# A minibinder against the molybdopterin synthase sulfur carrier subunit

The binder covers a surface of strands and loops on the molybdopterin synthase sulfur carrier subunit from an Acidobacteriota bacterium: a hydrophobic patch with charged side chains around its rim. All structures here are computed, and every judgment of binding rests on a prediction rather than a measurement.

Target sequence: MKVTMRYFARVAELTGCQDQQLELAPGTTAGQALAEVARRHPALGATGFSPLLAVNREHAAASRVLADGDEVAIFPPVSGG

Starting binder, 73 residues: HGPSKEEVKERLETLEELKKEAKKLGNDQAYKDLEVVEEIVKRNPDEAGEQIFEVYSKNAKKTLKKTEEALNQ

Structure prediction before any mutation:
């Protein structure tokens, strides 16, 4: 299963790229995809923040099960929270 | 809770203005990112969409200001 990650604002700074394609096992959730991104990009993983997620341009919870060809957008959390 | 219809319209107008500026400055990545955020705001006229708009619009304005400054050197 292939998905396209898109990184916004501080997330793009910490990953060093604006987007990235991942190959994931079928049934992988958005939160599990984020964990893989954090593993590939240690600077992001070290922050411990809870990002805002959108799947196919819709706001999504970490439990959202991904499908092949999905786009997962990651934004930093709102300041103060 | 979420933004009113008028607030969503203002947010979309702001994003359109930023897209025009990105195109004018030749920052293709900023333009591409603004299109994604614009669609998210359109599809999520709620608090989550507002939060995404708030987080990204501040960063986009800063990014475009840096692009403009670099071009003016």
């Amino acid at each position: 299963m292939k998905v396209t990650m898109r990184y916004f604002a501080r997330v793009a700074e910490l990953t060093g790229c604006q987007d990235q394609q991942l190959e994931l096992a079928p049934g992988t959730t958005a939160g599990q995809a984020l964990a893989e991104v954090a593993r590939r990009h240690p600077a992001l993983g070290a922050t411990g923040f809870s990002p805002l997620l959108a799947v196919n341009r819709e706001h999504a919870a970490a439990s959202r099960v991904l499908a092949d060809g999905d786009e997962v957008a990651i934004f930093p959390p709102v300041s103060g929270g | 809770h979420g933004p009113s219809k008028e607030e969503v319209k203002e947010r979309l107008e702001t994003l359109e203005e930023l897209k025009k500026e990105a195109k004018k400055l030749g920052n293709d990545q900023a333009y591409k990112d603004l299109e994604v955020v614009e669609e998210i705001v359109k599809r999520n006229p709620d608090e989550a969409g507002e939060q995404i708009f708030e987080v990204y619009s501040k960063n986009a304005k800063k990014t475009l200001k840096k692009t403009e400054e670099a071009l003016n050197q």

The target's patch includes Phe8, Leu52, Ala54, Phe75, Pro76 and Val78, bordered by Arg6, Arg57, Glu58 and His59. The binder meets it with helices 2 and 3 and the loop between them. Substitutions always refer to the binder. Each mutant is made from, and compared with, the reference, which is the best design so far and initially the starting binder.

## Helices 2 and 3 across the patch

In p.Asp33Ala/p.Val36Tyr/p.Val55Ala, all the replaced residues touch the target. On helix 2, Asp33 forms a salt bridge with target Arg6 and rests on Phe8, while Val36 lies against target Arg6, Phe8 and Arg57. Val55, on helix 3, meets target Pro76 and Val78. The predicted verdict is an impaired binder. Tyr36 adds target Ala73 and a hydrogen bond to Glu71, but Ala33 loses the salt bridge and Ala55 no longer reaches target Val78. Binder Val37 and Ile40 also lose some packing. The losses probably outweigh the gains.

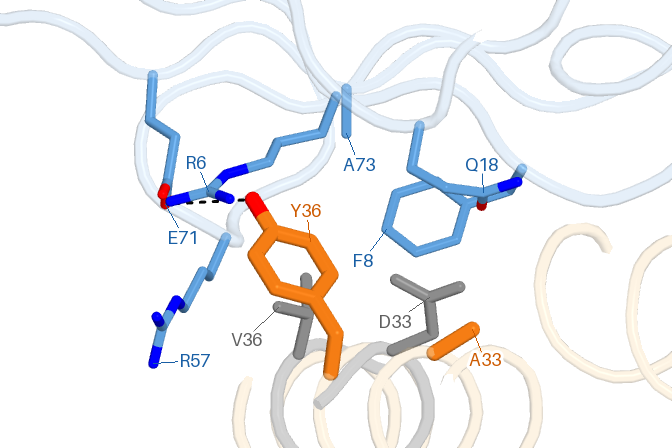
p.Val36Tyr/p.Asp33Ala near target Arg6, Phe8, Arg57 and Glu71, with old side chains gray, new ones orange and target residues blue. Throughout, dashed lines are the polar contacts of just the one model drawn; a bond that most other predictions lack is treated as absent in the text.

The mutant p.Glu39Asp/p.Asn59Asp changes Glu39 on helix 2, which is salt-bridged to target Arg57, and Asn59 on helix 3, which touches target Ala9. After these substitutions, the predicted affinity is higher, and the mutant becomes the reference. Asp39 keeps the bridge, and Asp59 keeps its contact while putting a negative charge near target Glu13. The shorter acid may hold the bridge more firmly, but the contacts offer no clear explanation.

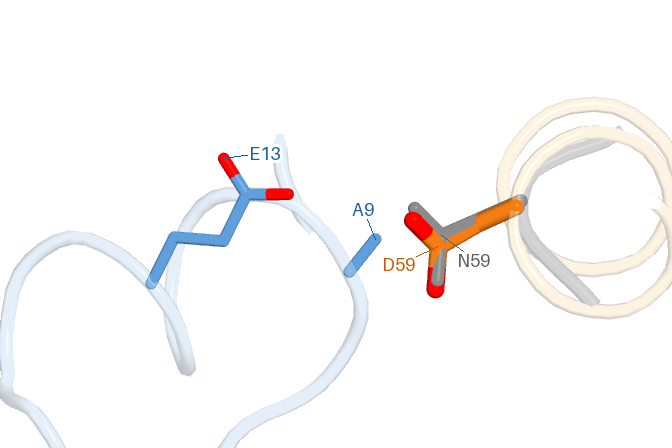
p.Asn59Asp beside target Ala9 and Glu13.

With p.Asp39Glu/p.Val55Tyr/p.Asp59Glu, the acids beside target Arg57 and Ala9 lengthen, and a ring replaces the valine on target Pro76 and Val78. Assuming the binder acquires all three, the complex is expected to be far less stable. No reliable binding arrangement emerges. The starting binder accommodates Glu39, so crowding by Tyr55 or repulsion between Glu59 and target Glu13 is a likelier cause.

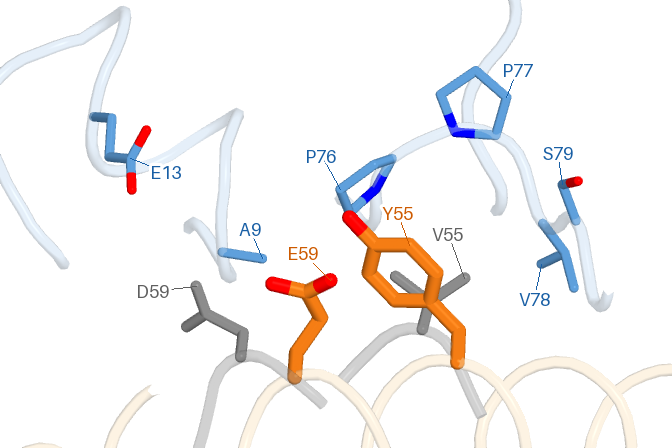
p.Val55Tyr/p.Asp59Glu with target Ala9, Glu13, Pro76 and Val78.

## Around target Phe8 and Phe75

In p.Lys32Glu/p.Val37Met/p.Tyr56Phe, the first substitution reverses a positive charge on helix 2 close to target Arg6. The others replace Val37 on helix 2 and Tyr56 on helix 3, both lying against target Phe8 and Phe75. Our model estimates that the combination diminishes binding. Glu32 finds no lasting partner, Met37 retains only target Phe75, and Phe56 only target Phe8. Binder Ile40 also leaves target Ala54. The longer methionine may disturb the fit around these rings, though it is not tested alone.

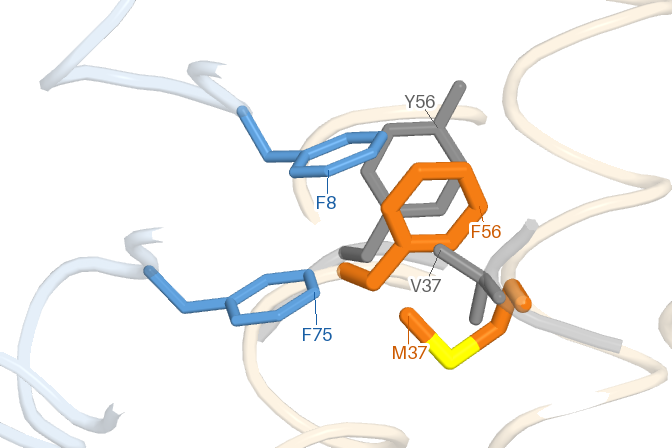
p.Tyr56Phe/p.Val37Met against target Phe8 and Phe75.

The mutant p.Asp46Asn/p.Tyr56Phe/p.Lys62Arg again removes the hydroxyl from the tyrosine on target Phe8 and Phe75. Its other sites, Asp46 in the loop and Lys62 on helix 3, have no stable target contact. Together, these substitutions are predicted to favor binding, and all are carried forward. Phe56 touches both target rings, Arg62 forms a salt bridge with target Glu13, and Asn46 stays clear. The new charge pair and a less polar ring are both plausible contributors.

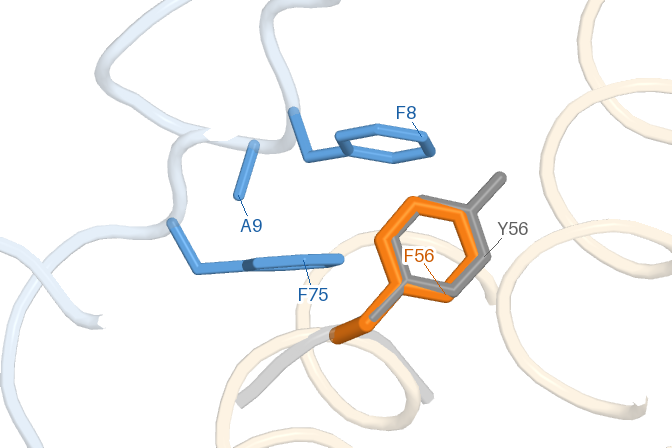
p.Tyr56Phe with target Phe8, Ala9 and Phe75.

## The rim and the helix 3 side

The mutant p.Asp33Asn/p.Asp39Ile/p.Arg62Met neutralizes the binder residues salt-bridged to target Arg6, Arg57 and Glu13, respectively. The computed verdict is an impaired binder. The bridges disappear, although Asn33 stays on target Phe8 and Ile39 on target Arg57. New hydrogen bonds, from Asn33 to target Gln18 and from binder Arg43 to the backbone of target Asn56, apparently cannot make up for the lost charge pairing.

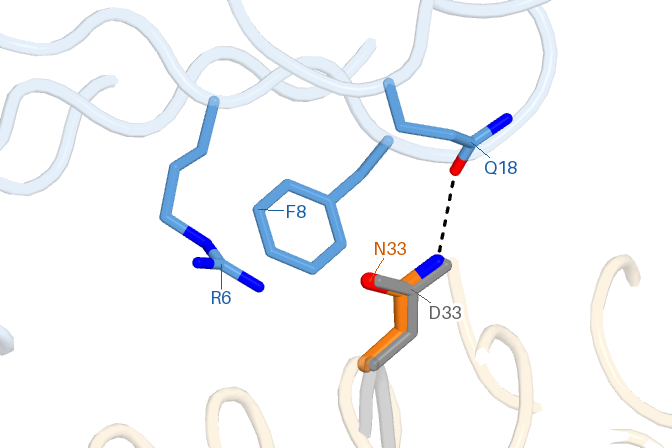
p.Asp33Asn with target Arg6, Phe8 and Gln18.

In p.Glu21Ile/p.Ala48Pro, Glu21 on helix 1 has no regular target partner, while Ala48, early in helix 3, touches target His59. After the pair is introduced, the modelled affinity is lower. Pro48 still touches that histidine and Ile21 remains out of contact, so the contacts do not explain the drop. Proline may strain the backbone, or isoleucine may suit its site poorly.

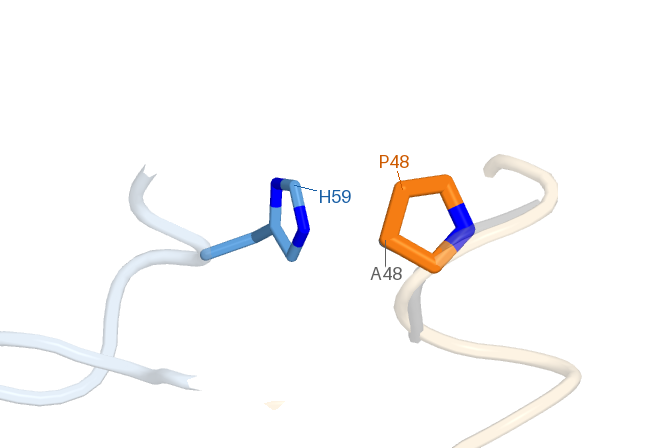
p.Ala48Pro beside target His59.

The substitution p.Asp59Thr removes the acid that rests on target Ala9 near Glu13. With threonine here, the complex is expected to be about as stable as before, and the reference keeps Asp59. Thr59 preserves the Ala9 contact without the like-charge pairing, and binder Val55 gains target Phe75. The charge at position 59 seems neither necessary nor very costly.

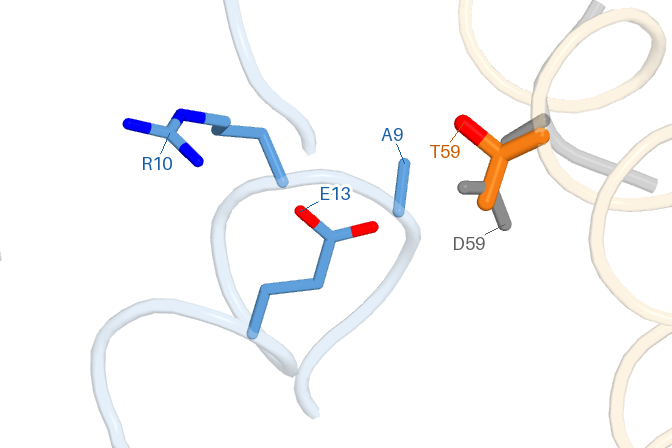
p.Asp59Thr with target Ala9, Arg10 and Glu13.

In p.Val36Arg, a long, positive side chain replaces the valine between target Phe8 and Arg57. Our model estimates that this sharply diminishes binding. The binder no longer docks convincingly. Arginine probably crowds a site that valine fits, while bringing its charge close to target Arg6 and Arg57.

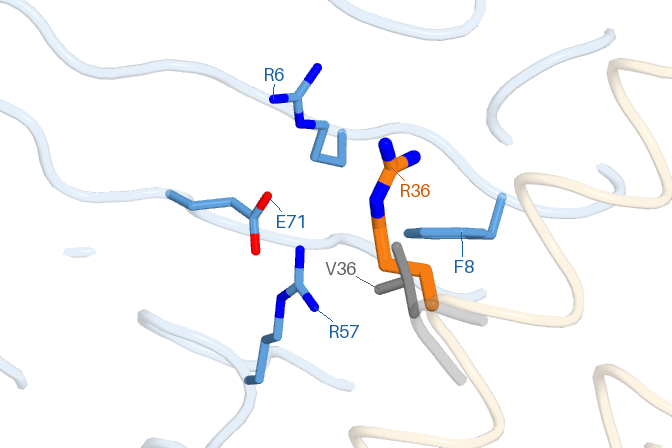
p.Val36Arg among target Arg6, Phe8, Arg57 and Glu71.

The substitution p.Glu54Val replaces a helix 3 residue that only grazes target Val78. Its predicted influence on binding is roughly neutral, and it is not retained. Val54 makes no persistent contact, suggesting that this position is too peripheral for a small hydrophobic group to help.

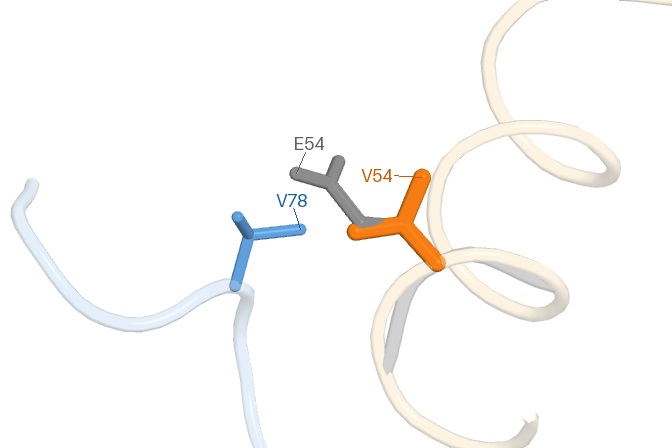
p.Glu54Val near target Val78.

## The central face and helix 1

The mutant p.Ile40Phe/p.Phe56Gln/p.Arg62Tyr alters Ile40 on helix 2, which touches target Arg57 and Phe75, along with the ring on target Phe8 and Phe75 and the bridge to target Glu13. The predicted verdict is a severely impaired binder. Phe40 lies against target Leu52, Ala54, Glu58 and His59 instead. Gln56 keeps its neighbors but is polar, and Tyr62 has no partner. Binder Val37, Asn44 and Val55 also lose contacts, suggesting a wider disturbance that cannot be assigned to one substitution.

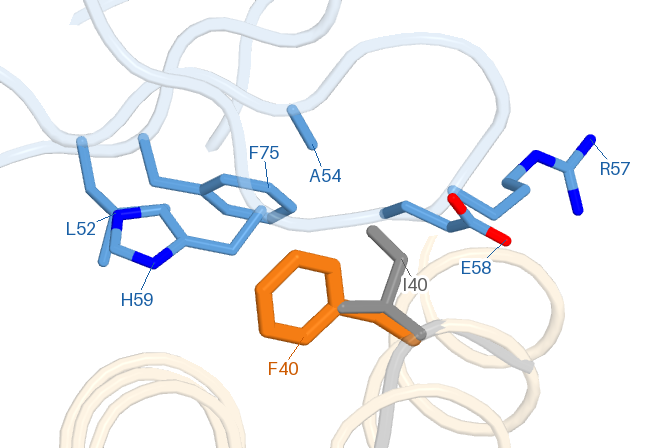
p.Ile40Phe with target Leu52, Ala54, Arg57, Glu58, His59 and Phe75.

In p.Arg11His/p.Glu16Lys/p.Thr63Val, two sites lie on helix 1 and one on helix 3, none in sustained contact with the target. After these substitutions, the predicted affinity is higher, and the mutant becomes the reference. The new residues make no steady contacts either, leaving the gain unexplained by the interface. An effect on the binder's own fold is possible.

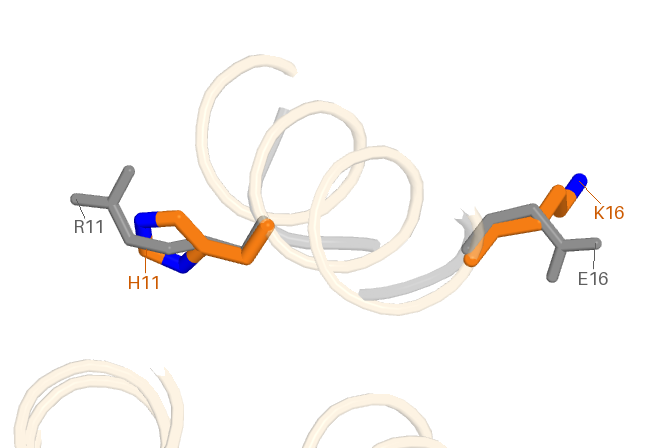
p.Arg11His/p.Glu16Lys, with no target residue near enough to be drawn.

The substitution p.Phe56Trp enlarges the ring that sits on target Phe8 and Phe75. Assuming the binder acquires it, the complex is expected to be much less stable. Trp56 keeps target Phe8 but trades Phe75 for Ala9. The indole is probably too bulky to settle against both target rings.

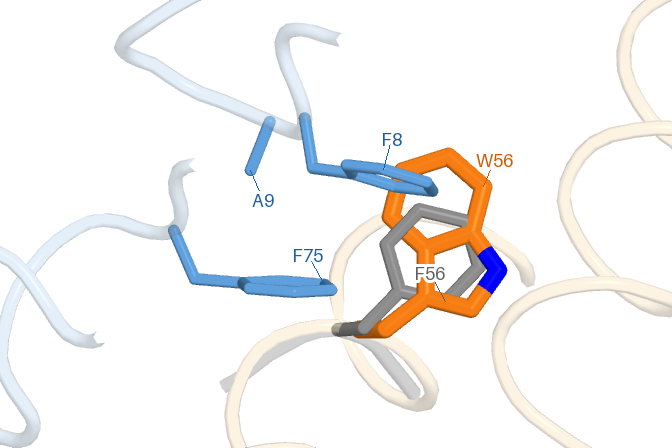
p.Phe56Trp with target Phe8, Ala9 and Phe75.

## Target Leu52 to His59 and the flanking sites

In p.Ala48Phe, a ring replaces the methyl group touching target His59. Our model estimates that this boosts binding, and Phe48 joins the reference. It retains target His59 and extends to Leu53 and Ala54. Binder Gln51 gains target Leu52, while binder Ile40 gives up target Ala54. The ring likely covers hydrophobic surface that alanine cannot reach.

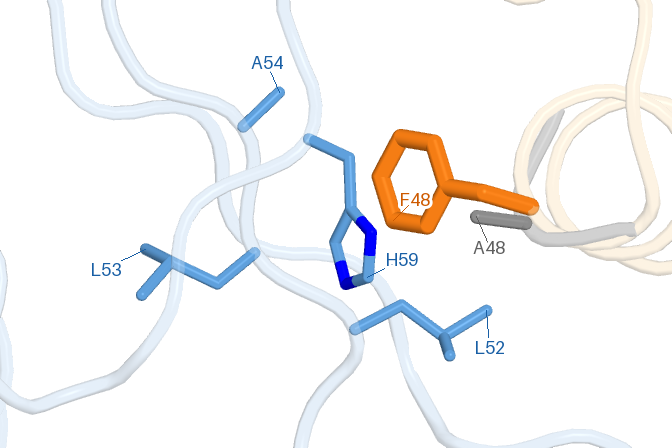
p.Ala48Phe with target Leu52, Leu53, Ala54 and His59.

The mutant p.Phe48Tyr/p.Phe56Tyr adds a hydroxyl both to the ring on target Leu53, Ala54 and His59 and to the ring on target Phe8 and Phe75. The pair is predicted to disfavor binding. Tyr48 hydrogen-bonds to the backbone of target Leu53 and Ala54, and binder Lys32 forms a bridge with target Asp19. However, Tyr48 stops packing against target Ala54, Tyr56 loses target Phe75, and binder Gln51 loses target Leu52. The polar gains probably fail to repay the poorer packing.

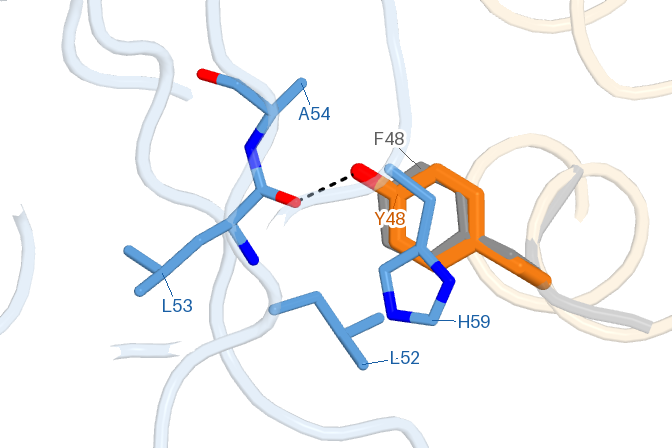
p.Phe48Tyr with target Leu52, Leu53, Ala54 and His59.

The substitution p.Ile52Leu moves the branch point of a helix 3 side chain lying on target Leu52 and Phe75. The computed verdict is an impaired binder. The new leucine retains only target Phe75, and binder Gln51 also parts from target Leu52. Since size and hydrophobicity hardly change, shape is the likely cause.

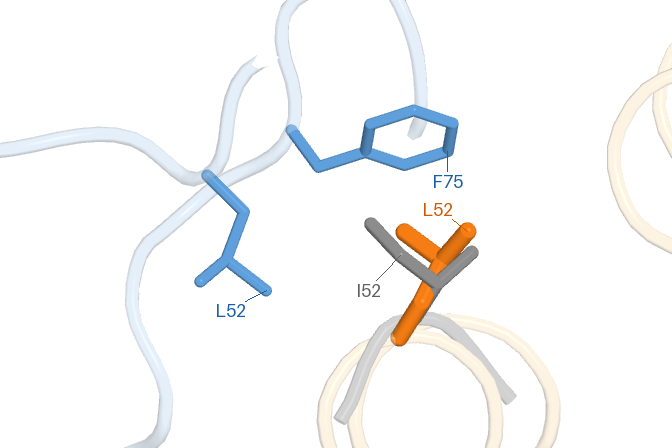
p.Ile52Leu against target Leu52 and Phe75.

In p.Arg43Tyr, the replaced helix 2 arginine lies along target Arg57 and forms a salt bridge with target Glu58. After the substitution, the modelled affinity is lower. Tyr43 preserves the packing but cannot form the bridge, which suggests that the positive charge contributes here.

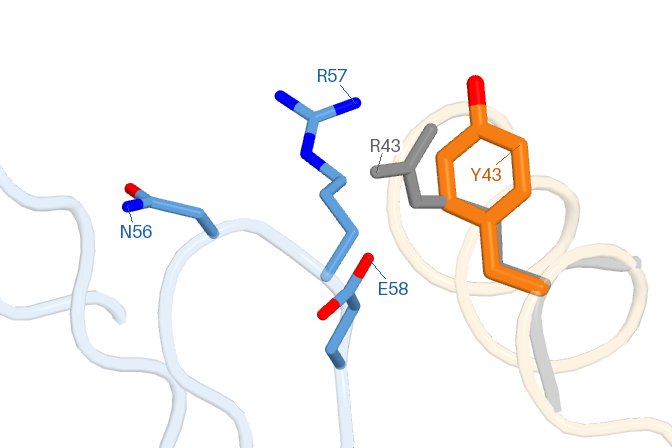
p.Arg43Tyr with target Asn56, Arg57 and Glu58.

The substitution p.Phe48Thr puts a small, polar residue in place of the ring on target Leu53, Ala54 and His59. With this change, the complex is expected to be far less stable. Thr48 reaches only target His59, as alanine and proline do, supporting the inference that this site rewards a larger hydrophobic group.

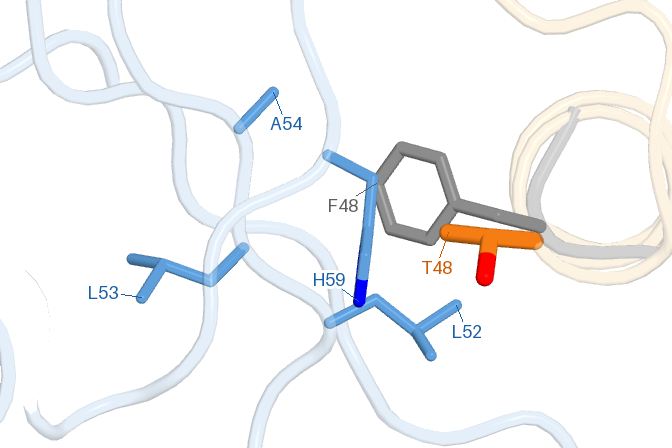
p.Phe48Thr with target Leu52, Leu53, Ala54 and His59.

The mutant p.Asp33Phe/p.Asp59Met/p.Arg62Tyr places bulky, uncharged residues where Asp33 touches target Phe8, Asp59 touches target Ala9, and Arg62 pairs with target Glu13. Our model estimates that this greatly diminishes binding. It yields no dependable placement of the binder. Crowding and the lost salt bridge are possible causes that cannot be separated here.

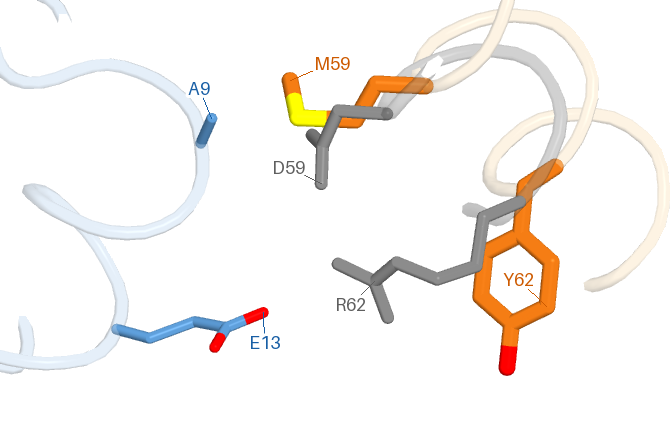
p.Asp59Met/p.Arg62Tyr near target Ala9 and Glu13.

## The resulting interface

The best design is the reference established by p.Ala48Phe. Relative to the start, it carries p.Arg11His/p.Glu16Lys/p.Glu39Asp/p.Asp46Asn/p.Ala48Phe/p.Tyr56Phe/p.Asn59Asp/p.Lys62Arg/p.Thr63Val. It is predicted to bind far better than the starting binder, with a confidently modelled interface.

Final binder: HGPSKEEVKEHLETLKELKKEAKKLGNDQAYKDLEVVEDIVKRNPNEFGEQIFEVFSKDAKRVLKKTEEALNQ

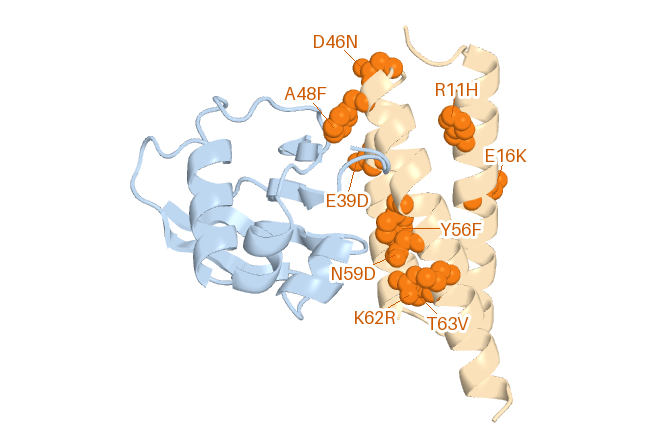
The final complex, with the target pale blue, the binder pale orange and side chains that differ from the start as orange spheres.

The predictions favor closely fitted hydrophobic side chains at the center. Binder Val36, Val37, Ile40, Ile52 and Phe56 cover the target around Phe8 and Phe75, with Val55 on target Pro76 and Val78. Binder Phe48 extends the coverage to target Leu53, Ala54 and His59. Single substitutions give the clearest support for phenylalanine at 48, isoleucine over leucine at 52, and phenylalanine over tryptophan at 56.

At the rim, they favor complementary charges: binder Asp39 with target Arg57, binder Arg43 with target Glu58, and binder Arg62 with target Glu13. Only the Arg43 pairing is tested alone. Binder Asn44 bonds to the backbone of target Arg57 and His59 but is never varied, while position 54 tolerates valine and position 59 threonine.

The predictions argue against arginine at 36, extra bulk at 56 and shrinking the ring at 48. Combined mutants also suggest avoiding the loss of rim salt bridges, or accepting poorer hydrophobic packing in exchange for new hydrogen bonds.